Q: What are the starting sequences?

A: The target, a HIT domain-containing protein: MQAYEVFRDNVSMAFLDSKPLFYGHTLLIPLAHYETLCDLPNELVQPIFANAKKLALAVKVAMSSDGILVLINNKVSQSVPHLHIHIIPRRFKDGLRGFLWPRKEYKTRDEVLSVQKAIREAFEKLGLW

The binder, a nanobody numbered sequentially along its chain: QVQLQESGGGLVQAGGSLRLSCAASGTISSVYITGWYRQAPGKQREWVAGITDRGIITYADFVKGRFTISRDNAKNTVFLQMNSLKPEDTAVYYCNRIDFGGFLEAVPWGKGTQVTVSS

Computed backbone of the complex, before any changes:
Amino acid sequence: MQAYEVFRDNVSMAFLDSKPLFYGHTLLIPLAHYETLCDLPNELVQPIFANAKKLALAVKVAMSSDGILVLINNKVSQSVPHLHIHIIPRRFKDGLRGFLWPRKEYKTRDEVLSVQKAIREAFEKLGLW
Amino acid sequence: QVQLQESGGGLVQAGGSLRLSCAASGTISSVYITGWYRQAPGKQREWVAGITDRGIITYADFVKGRFTISRDNAKNTVFLQMNSLKPEDTAVYYCNRIDFGGFLEAVPWGKGTQVTVSS
Repeated sequence: MQAYEVFRDNVSMAFLDSKPLFYGHTLLIPLAHYETLCDLPNELVQPIFANAKKLALAVKVAMSSDGILVLINNKVSQSVPHLHIHIIPRRFKDGLRGFLWPRKEYKTRDEVLSVQKAIREAFEKLGLW
Repeated sequence: QVQLQESGGGLVQAGGSLRLSCAASGTISSVYITGWYRQAPGKQREWVAGITDRGIITYADFVKGRFTISRDNAKNTVFLQMNSLKPEDTAVYYCNRIDFGGFLEAVPWGKGTQVTVSS
């Protein structure tokens, strides 16, 4: 099986997904090993996301798509334990919409406030402010 | 085609050291990553360290200099030297190899090697 690389620099590379959701589905990976986005050191976040933007633009033009989905699975649904950013060309009515967004509702305002508070408290606990 | 075998685990007292080995056999790609992961009872498998075919090394934050990953290219073996072991390091340790010379693929997980750190 041969890699169809489309981009490389000193921190990352990109190549076609072997089992694309839609033609042009591309993967961007760091060259160094990190499993998830949460493992990626801060100094690599900026250059790798800049490359994701370049890929999104290039894939949109090359596939004449209506839009782009940028997606990272972290642990859940991540079959390969190396960070990979999916760049997926999208078209209106391409059938993916219902698969991604099984919506839920909060039943009360207190439930919303509890979730908001929990997330804000996690920022303090982890020293992320 | 690539098969990995973990070894070197055992029972050790806190503060002690162990050296784990990850031996690869079968067809070897020239472009790959080898990673160490661990799974404690009741927890999800978590990443510990990685080394690329070009020698680029990475560690999870909890390692804090206590573990060192290295490799012996001649024997196609990757090591994890674990020093200053703590009871929290008790887990089954797995290695895995991710080949991206073709497409992004991981080999099947092996049986792992048990590390038990007594207080």

Q: Where do they meet?

A: The binder's CDR3 loop lies against a hydrophobic patch formed by target M13, F15, L27, I29 and V80. Its framework, CDR1 and CDR2 meet target A32 to E35, and the framework also reaches target P81. All structures and binding outcomes here are computed predictions, not measurements.

Q: The first variant changes the binder's I to L at position 33, G to L at 50, F to L at 100 and G to F at 101. What happens?

A: It ranks far worse than the start, with no reliable placement on the target. Originally I33 rests against target H33 and H82, and F100 against target M13 and I29. Bulk replacing the glycines near target H33 and A3 may crowd the interface, but no swap is isolated.

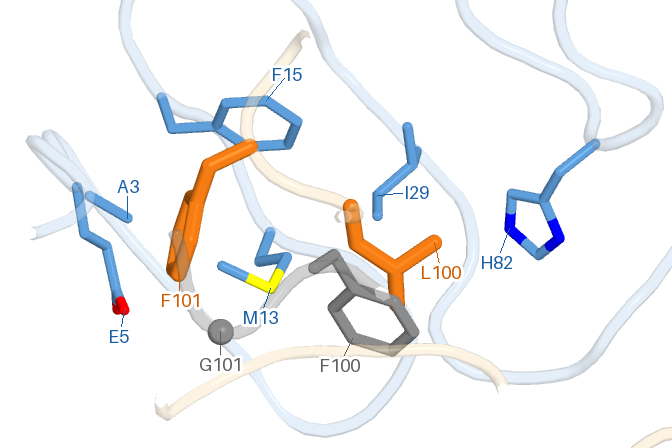
F to L at 100 and G to F at 101 near target A3, M13 and I29, with old side chains gray, new ones orange and target residues blue. Throughout, dashed lines are the polar contacts of just the one model drawn; the text counts only contacts that most of the models share.

Q: What about S to D at position 30, T to M at 34, F to G at 103 and L to P at 104?

A: This is expected to be a far weaker binder. F103 lies against target M1, Y4, D17 and S18, whereas glycine only grazes the surface. P104 keeps target L27 and V80 but loses F15 and H84, suggesting too little nonpolar coverage. The CDR1 swaps make little contact.

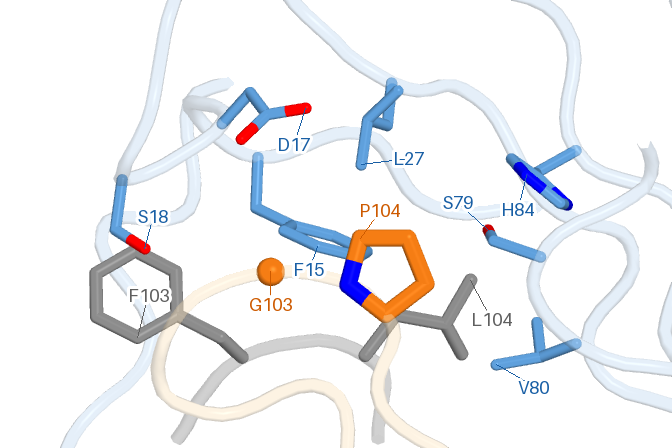
L to P at 104 and F to G at 103 beside target F15, S18, L27 and V80.

Q: And T to I at position 58 with F to M at 100?

A: The model finds binding far less likely and settles on no clear arrangement. T58, in CDR2, hydrogen-bonds to the backbone of target H33, which isoleucine's side chain cannot do. That loss may matter, as may exchanging the ring at 100 for a flexible chain.

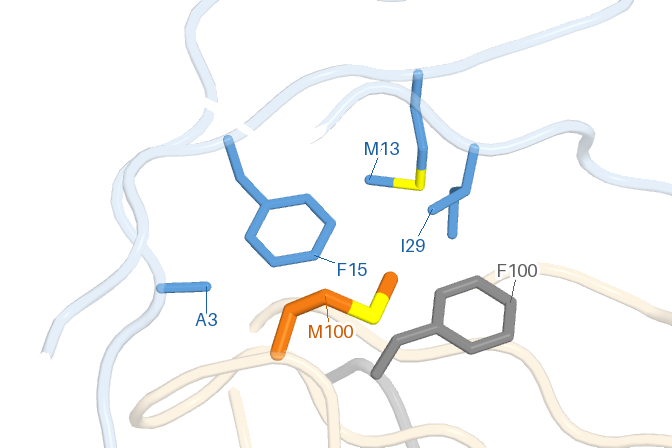
F to M at 100 beside target M13, F15 and I29.

Q: How do L to I at position 104 and A to F at 106 fare?

A: They are computed to be strongly unfavorable, leaving the binding mode uncertain. L104 fits among target F15, L27, V80 and H84, and A106 sits against target V80. Different branching or an added ring could upset that fit.

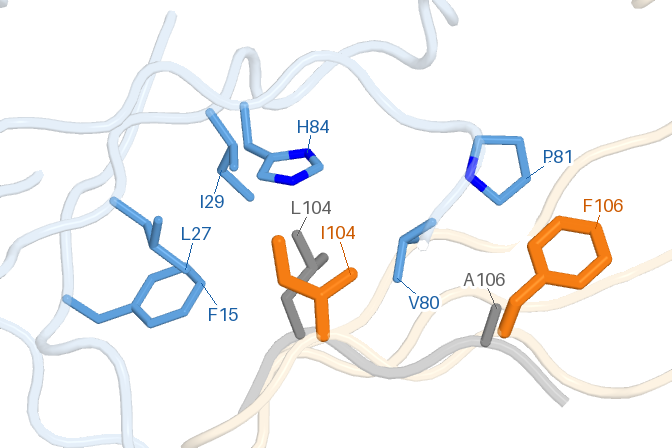
L to I at 104 and A to F at 106 beside target F15, L27, V80 and P81.

Q: What follows from G to I at position 35 and E to L at 105?

A: The variant ranks far worse. I35, in CDR1, gains packing against target H33, while L105 has no lasting contact. Framework Y37, however, loses its hydrogen bonds to target H33 and P81, along with its packing on P81. The new bulk may displace it.

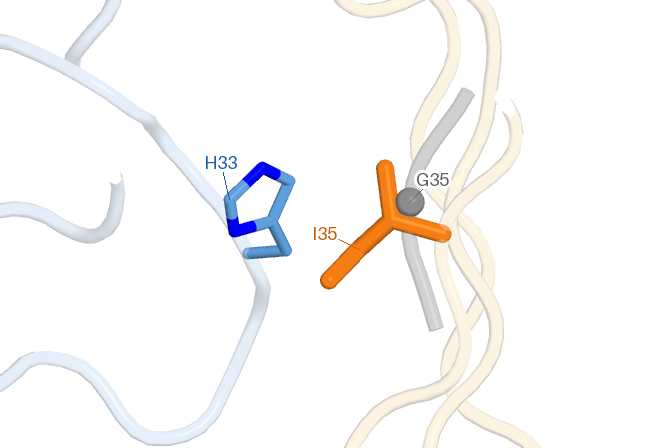
G to I at 35 beside target H33.

Q: What of T to N at position 52 and I to T at 98?

A: This pair is expected to give a stronger binder and becomes the running best. T52 only brushes the target, whereas N52's amide hydrogen-bonds to the backbone of target L31. T98 keeps target V80 but gives up P81 and H82, and binder F100 picks up H82. The new bond plausibly helps, though the swaps are not separated.

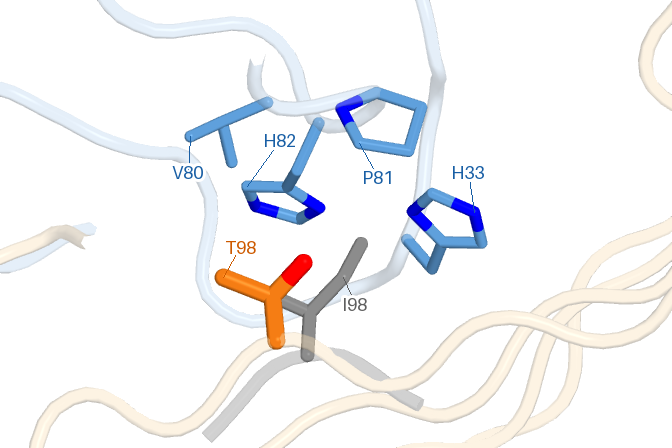
I to T at 98 beside target V80, P81 and H82.

Q: On that design, what do G to A at position 50 and A to V at 106 do?

A: Binding becomes far less likely, by the model, with no dependable placement. G50 lies close to target H33, and A106 now rests on target S79. Both additions are small, so at least one spot may have very little room.

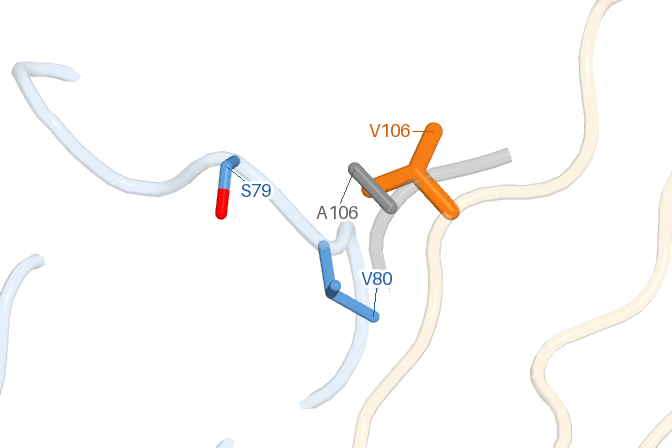
A to V at 106 beside target S79 and V80.

Q: And G to L at position 102 with F to H at 103?

A: It ranks worse than the running best. L102 adds packing against target M1 and Y4, and both new residues hydrogen-bond to target S18. But F103's contacts with target Y4, L16 and D17 disappear, as does binder G101's backbone bond to target Q2. The polar gains may not repay those losses.

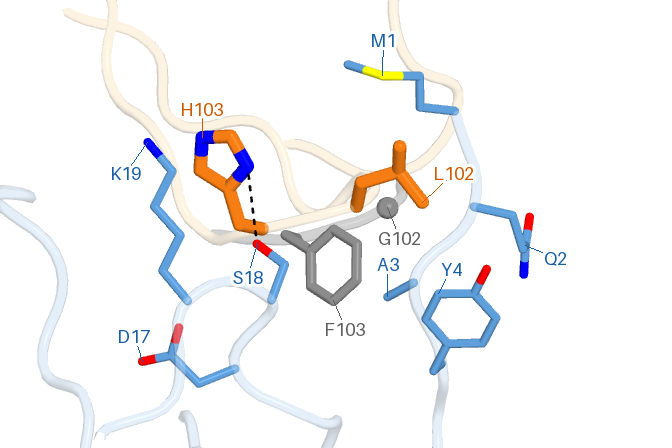
F to H at 103 and G to L at 102 beside target M1, Y4, D17 and S18.

Q: What about G to Q at position 50 and G to L at 101?

A: A far weaker binder is predicted, without a trustworthy bound structure. In the running best, G101 pairs backbone to backbone with target Q2 and A3, which may need glycine's flexibility. Glutamine could also crowd target H33.

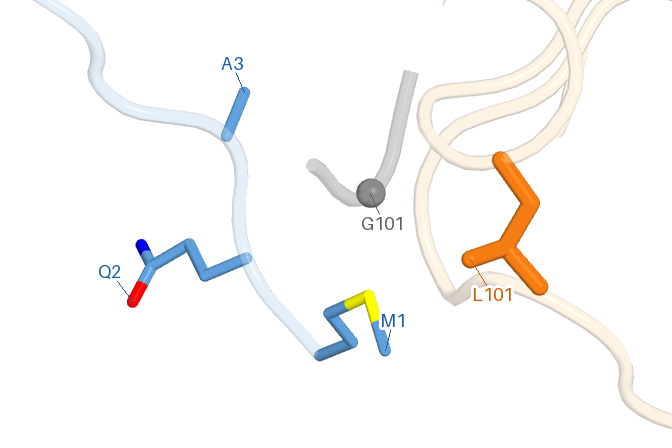
G to L at 101, overlaid on the running best's pose, beside target M1, Q2 and A3.

Q: Take N to Q at position 52, N to M at 96, F to K at 100 and L to I at 104.

A: The set is computed to be strongly unfavorable, and its position is unresolved. It disturbs N52's bond to target L31, N96's packing on target P81 and both CDR3 residues touching target F15. Lysine's charge seems ill suited to that hydrophobic patch, but the cause is unclear.

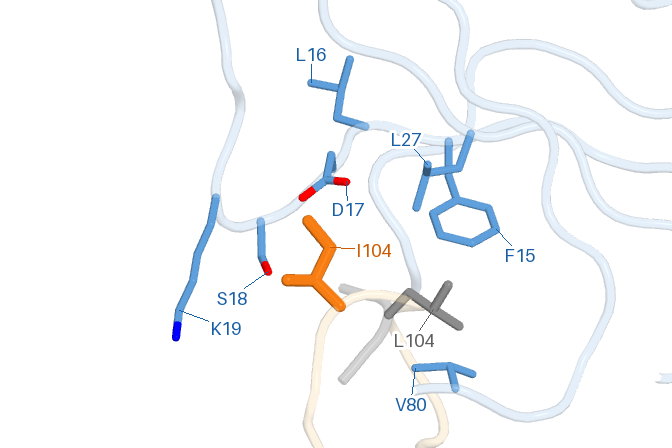
L to I at 104, overlaid on the running best's pose, beside target F15, L27 and V80.

Q: How about S to N at position 30, T to Y at 98, F to D at 103 and E to R at 105?

A: This ranks far worse. N30 reaches target Q2, and Y98 spreads over target H33, V80 and P81. D103 trades the ring's packing for a hydrogen bond to target S18, while R105 loses glutamate's bond there. Binder Y37 also loses its hold on target P81, perhaps displaced by Y98.

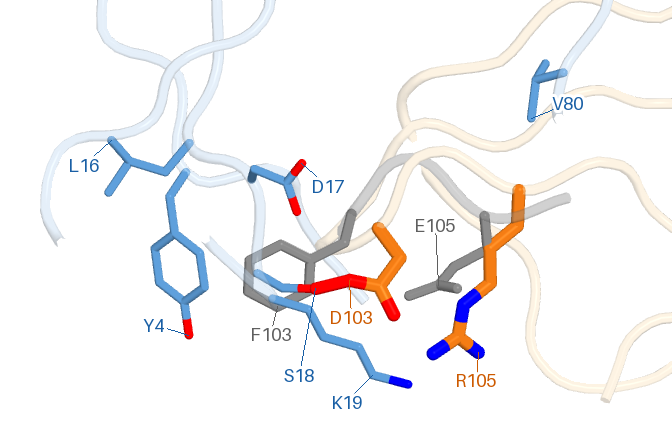
F to D at 103 and E to R at 105 beside target Y4, S18 and V80.

Q: And G to N at position 101 with A to R at 106?

A: The model rates it far less likely to bind. R106 hydrogen-bonds to the backbone of target S79 and leans on P81, but N101 loses the backbone pairing with target Q2 and A3. That loss may outweigh the gains.

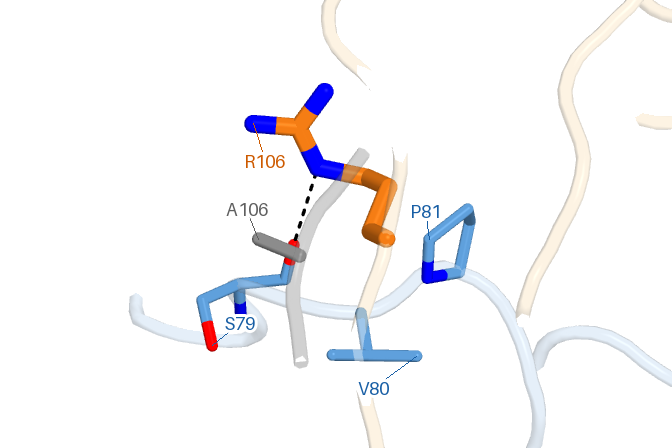
A to R at 106 beside target S79, V80 and P81.

Q: What comes of V to S at position 31, T to V at 98, G to L at 102 and L to F at 104?

A: It is expected to be a stronger binder and takes over as the running best. F104 keeps leucine's contacts and adds target I29 and H82, suggesting that the ring fills the patch better. V98 regains target P81, L102 rests on target Y4, and S31 makes no lasting contact. These gains apparently offset losses, including binder G101's bond to target Q2. L102 also appears in a poorer variant, so its own value is uncertain.

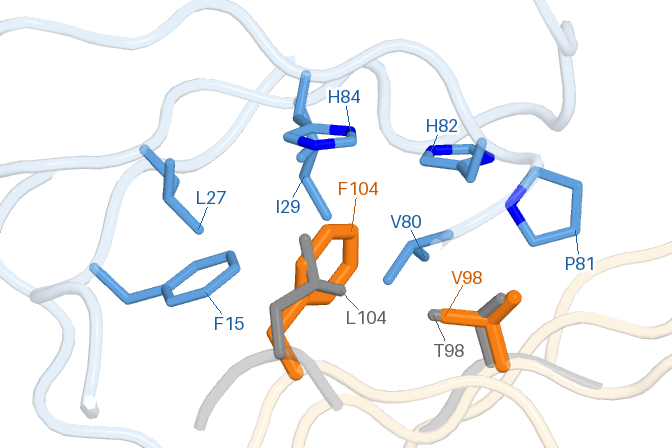
L to F at 104 and T to V at 98 beside target F15, I29, P81 and H82.

Q: From there, what about S to L at position 30, G to P at 50, I to L at 56 and F to W at 104?

A: The result ranks far worse, with no convincing placement. Tryptophan may be too large for the space F104 fills, or proline may distort the backbone near target H33. S30 and I56 have little contact to lose.

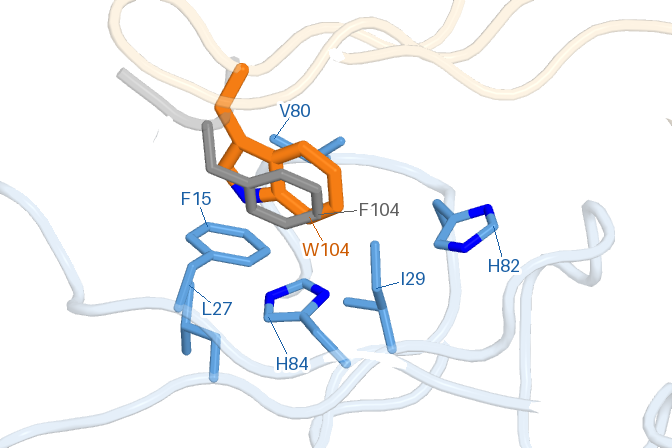
F to W at 104 beside target F15, L27, I29 and H82.

Q: And I to T at position 57 with F to I at 100?

A: The pair is computed to be favorable and is carried forward. F100 by now packs only against target I29, while I100 also reaches M13 and F15. Binder L102 gains a backbone bond to target M1. Position 57 has no steady contact either way, so isoleucine's compact fit beside binder F104 is the likelier explanation.

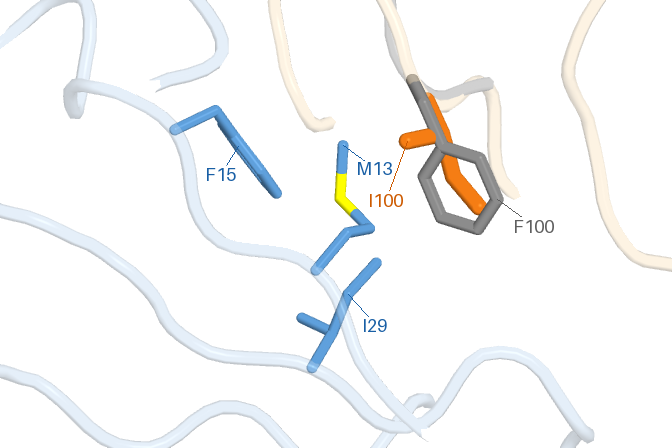
F to I at 100 beside target M13, F15 and I29.

Q: Which design is best overall?

A: That last variant, which ranks far better than the start and has a confidently predicted interface. It carries S31, N52, T57, V98, I100, L102 and F104: QVQLQESGGGLVQAGGSLRLSCAASGTISSSYITGWYRQAPGKQREWVAGINDRGITTYADFVKGRFTISRDNAKNTVFLQMNSLKPEDTAVYYCNRVDIGLFFEAVPWGKGTQVTVSS

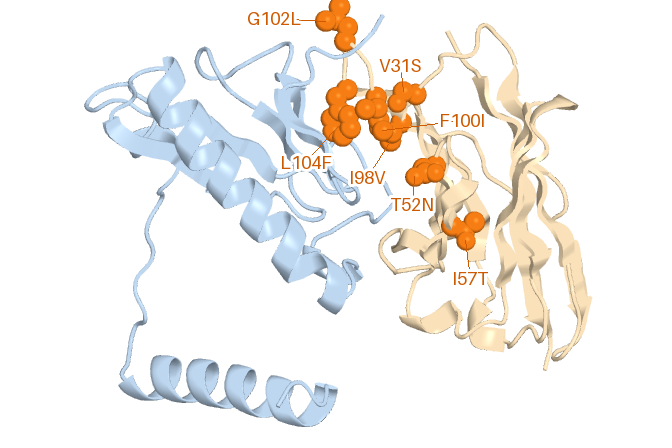
The final complex, with the target pale blue, the binder pale orange and side chains that differ from the start as orange spheres.

Q: What does this target want from a binder?

A: The predictions favor fitted hydrophobic side chains in CDR3: I100 against target M13, F15 and I29, F104 across target F15, L27, V80 and H82, and a modest residue such as V98 by target P81. They favor keeping F103's ring near target S18 and polar anchors nearby: N52 and T58 for the backbone of target L31 and H33, and Y37 for target H33 and P81. Framework R45, W47 and W109 keep their contacts in the final design.

They disfavor replacing binder G35, G50 or G101, enlarging A106, or putting proline, isoleucine or tryptophan at 104. Every swap comes with others, so these preferences are inferences from combinations.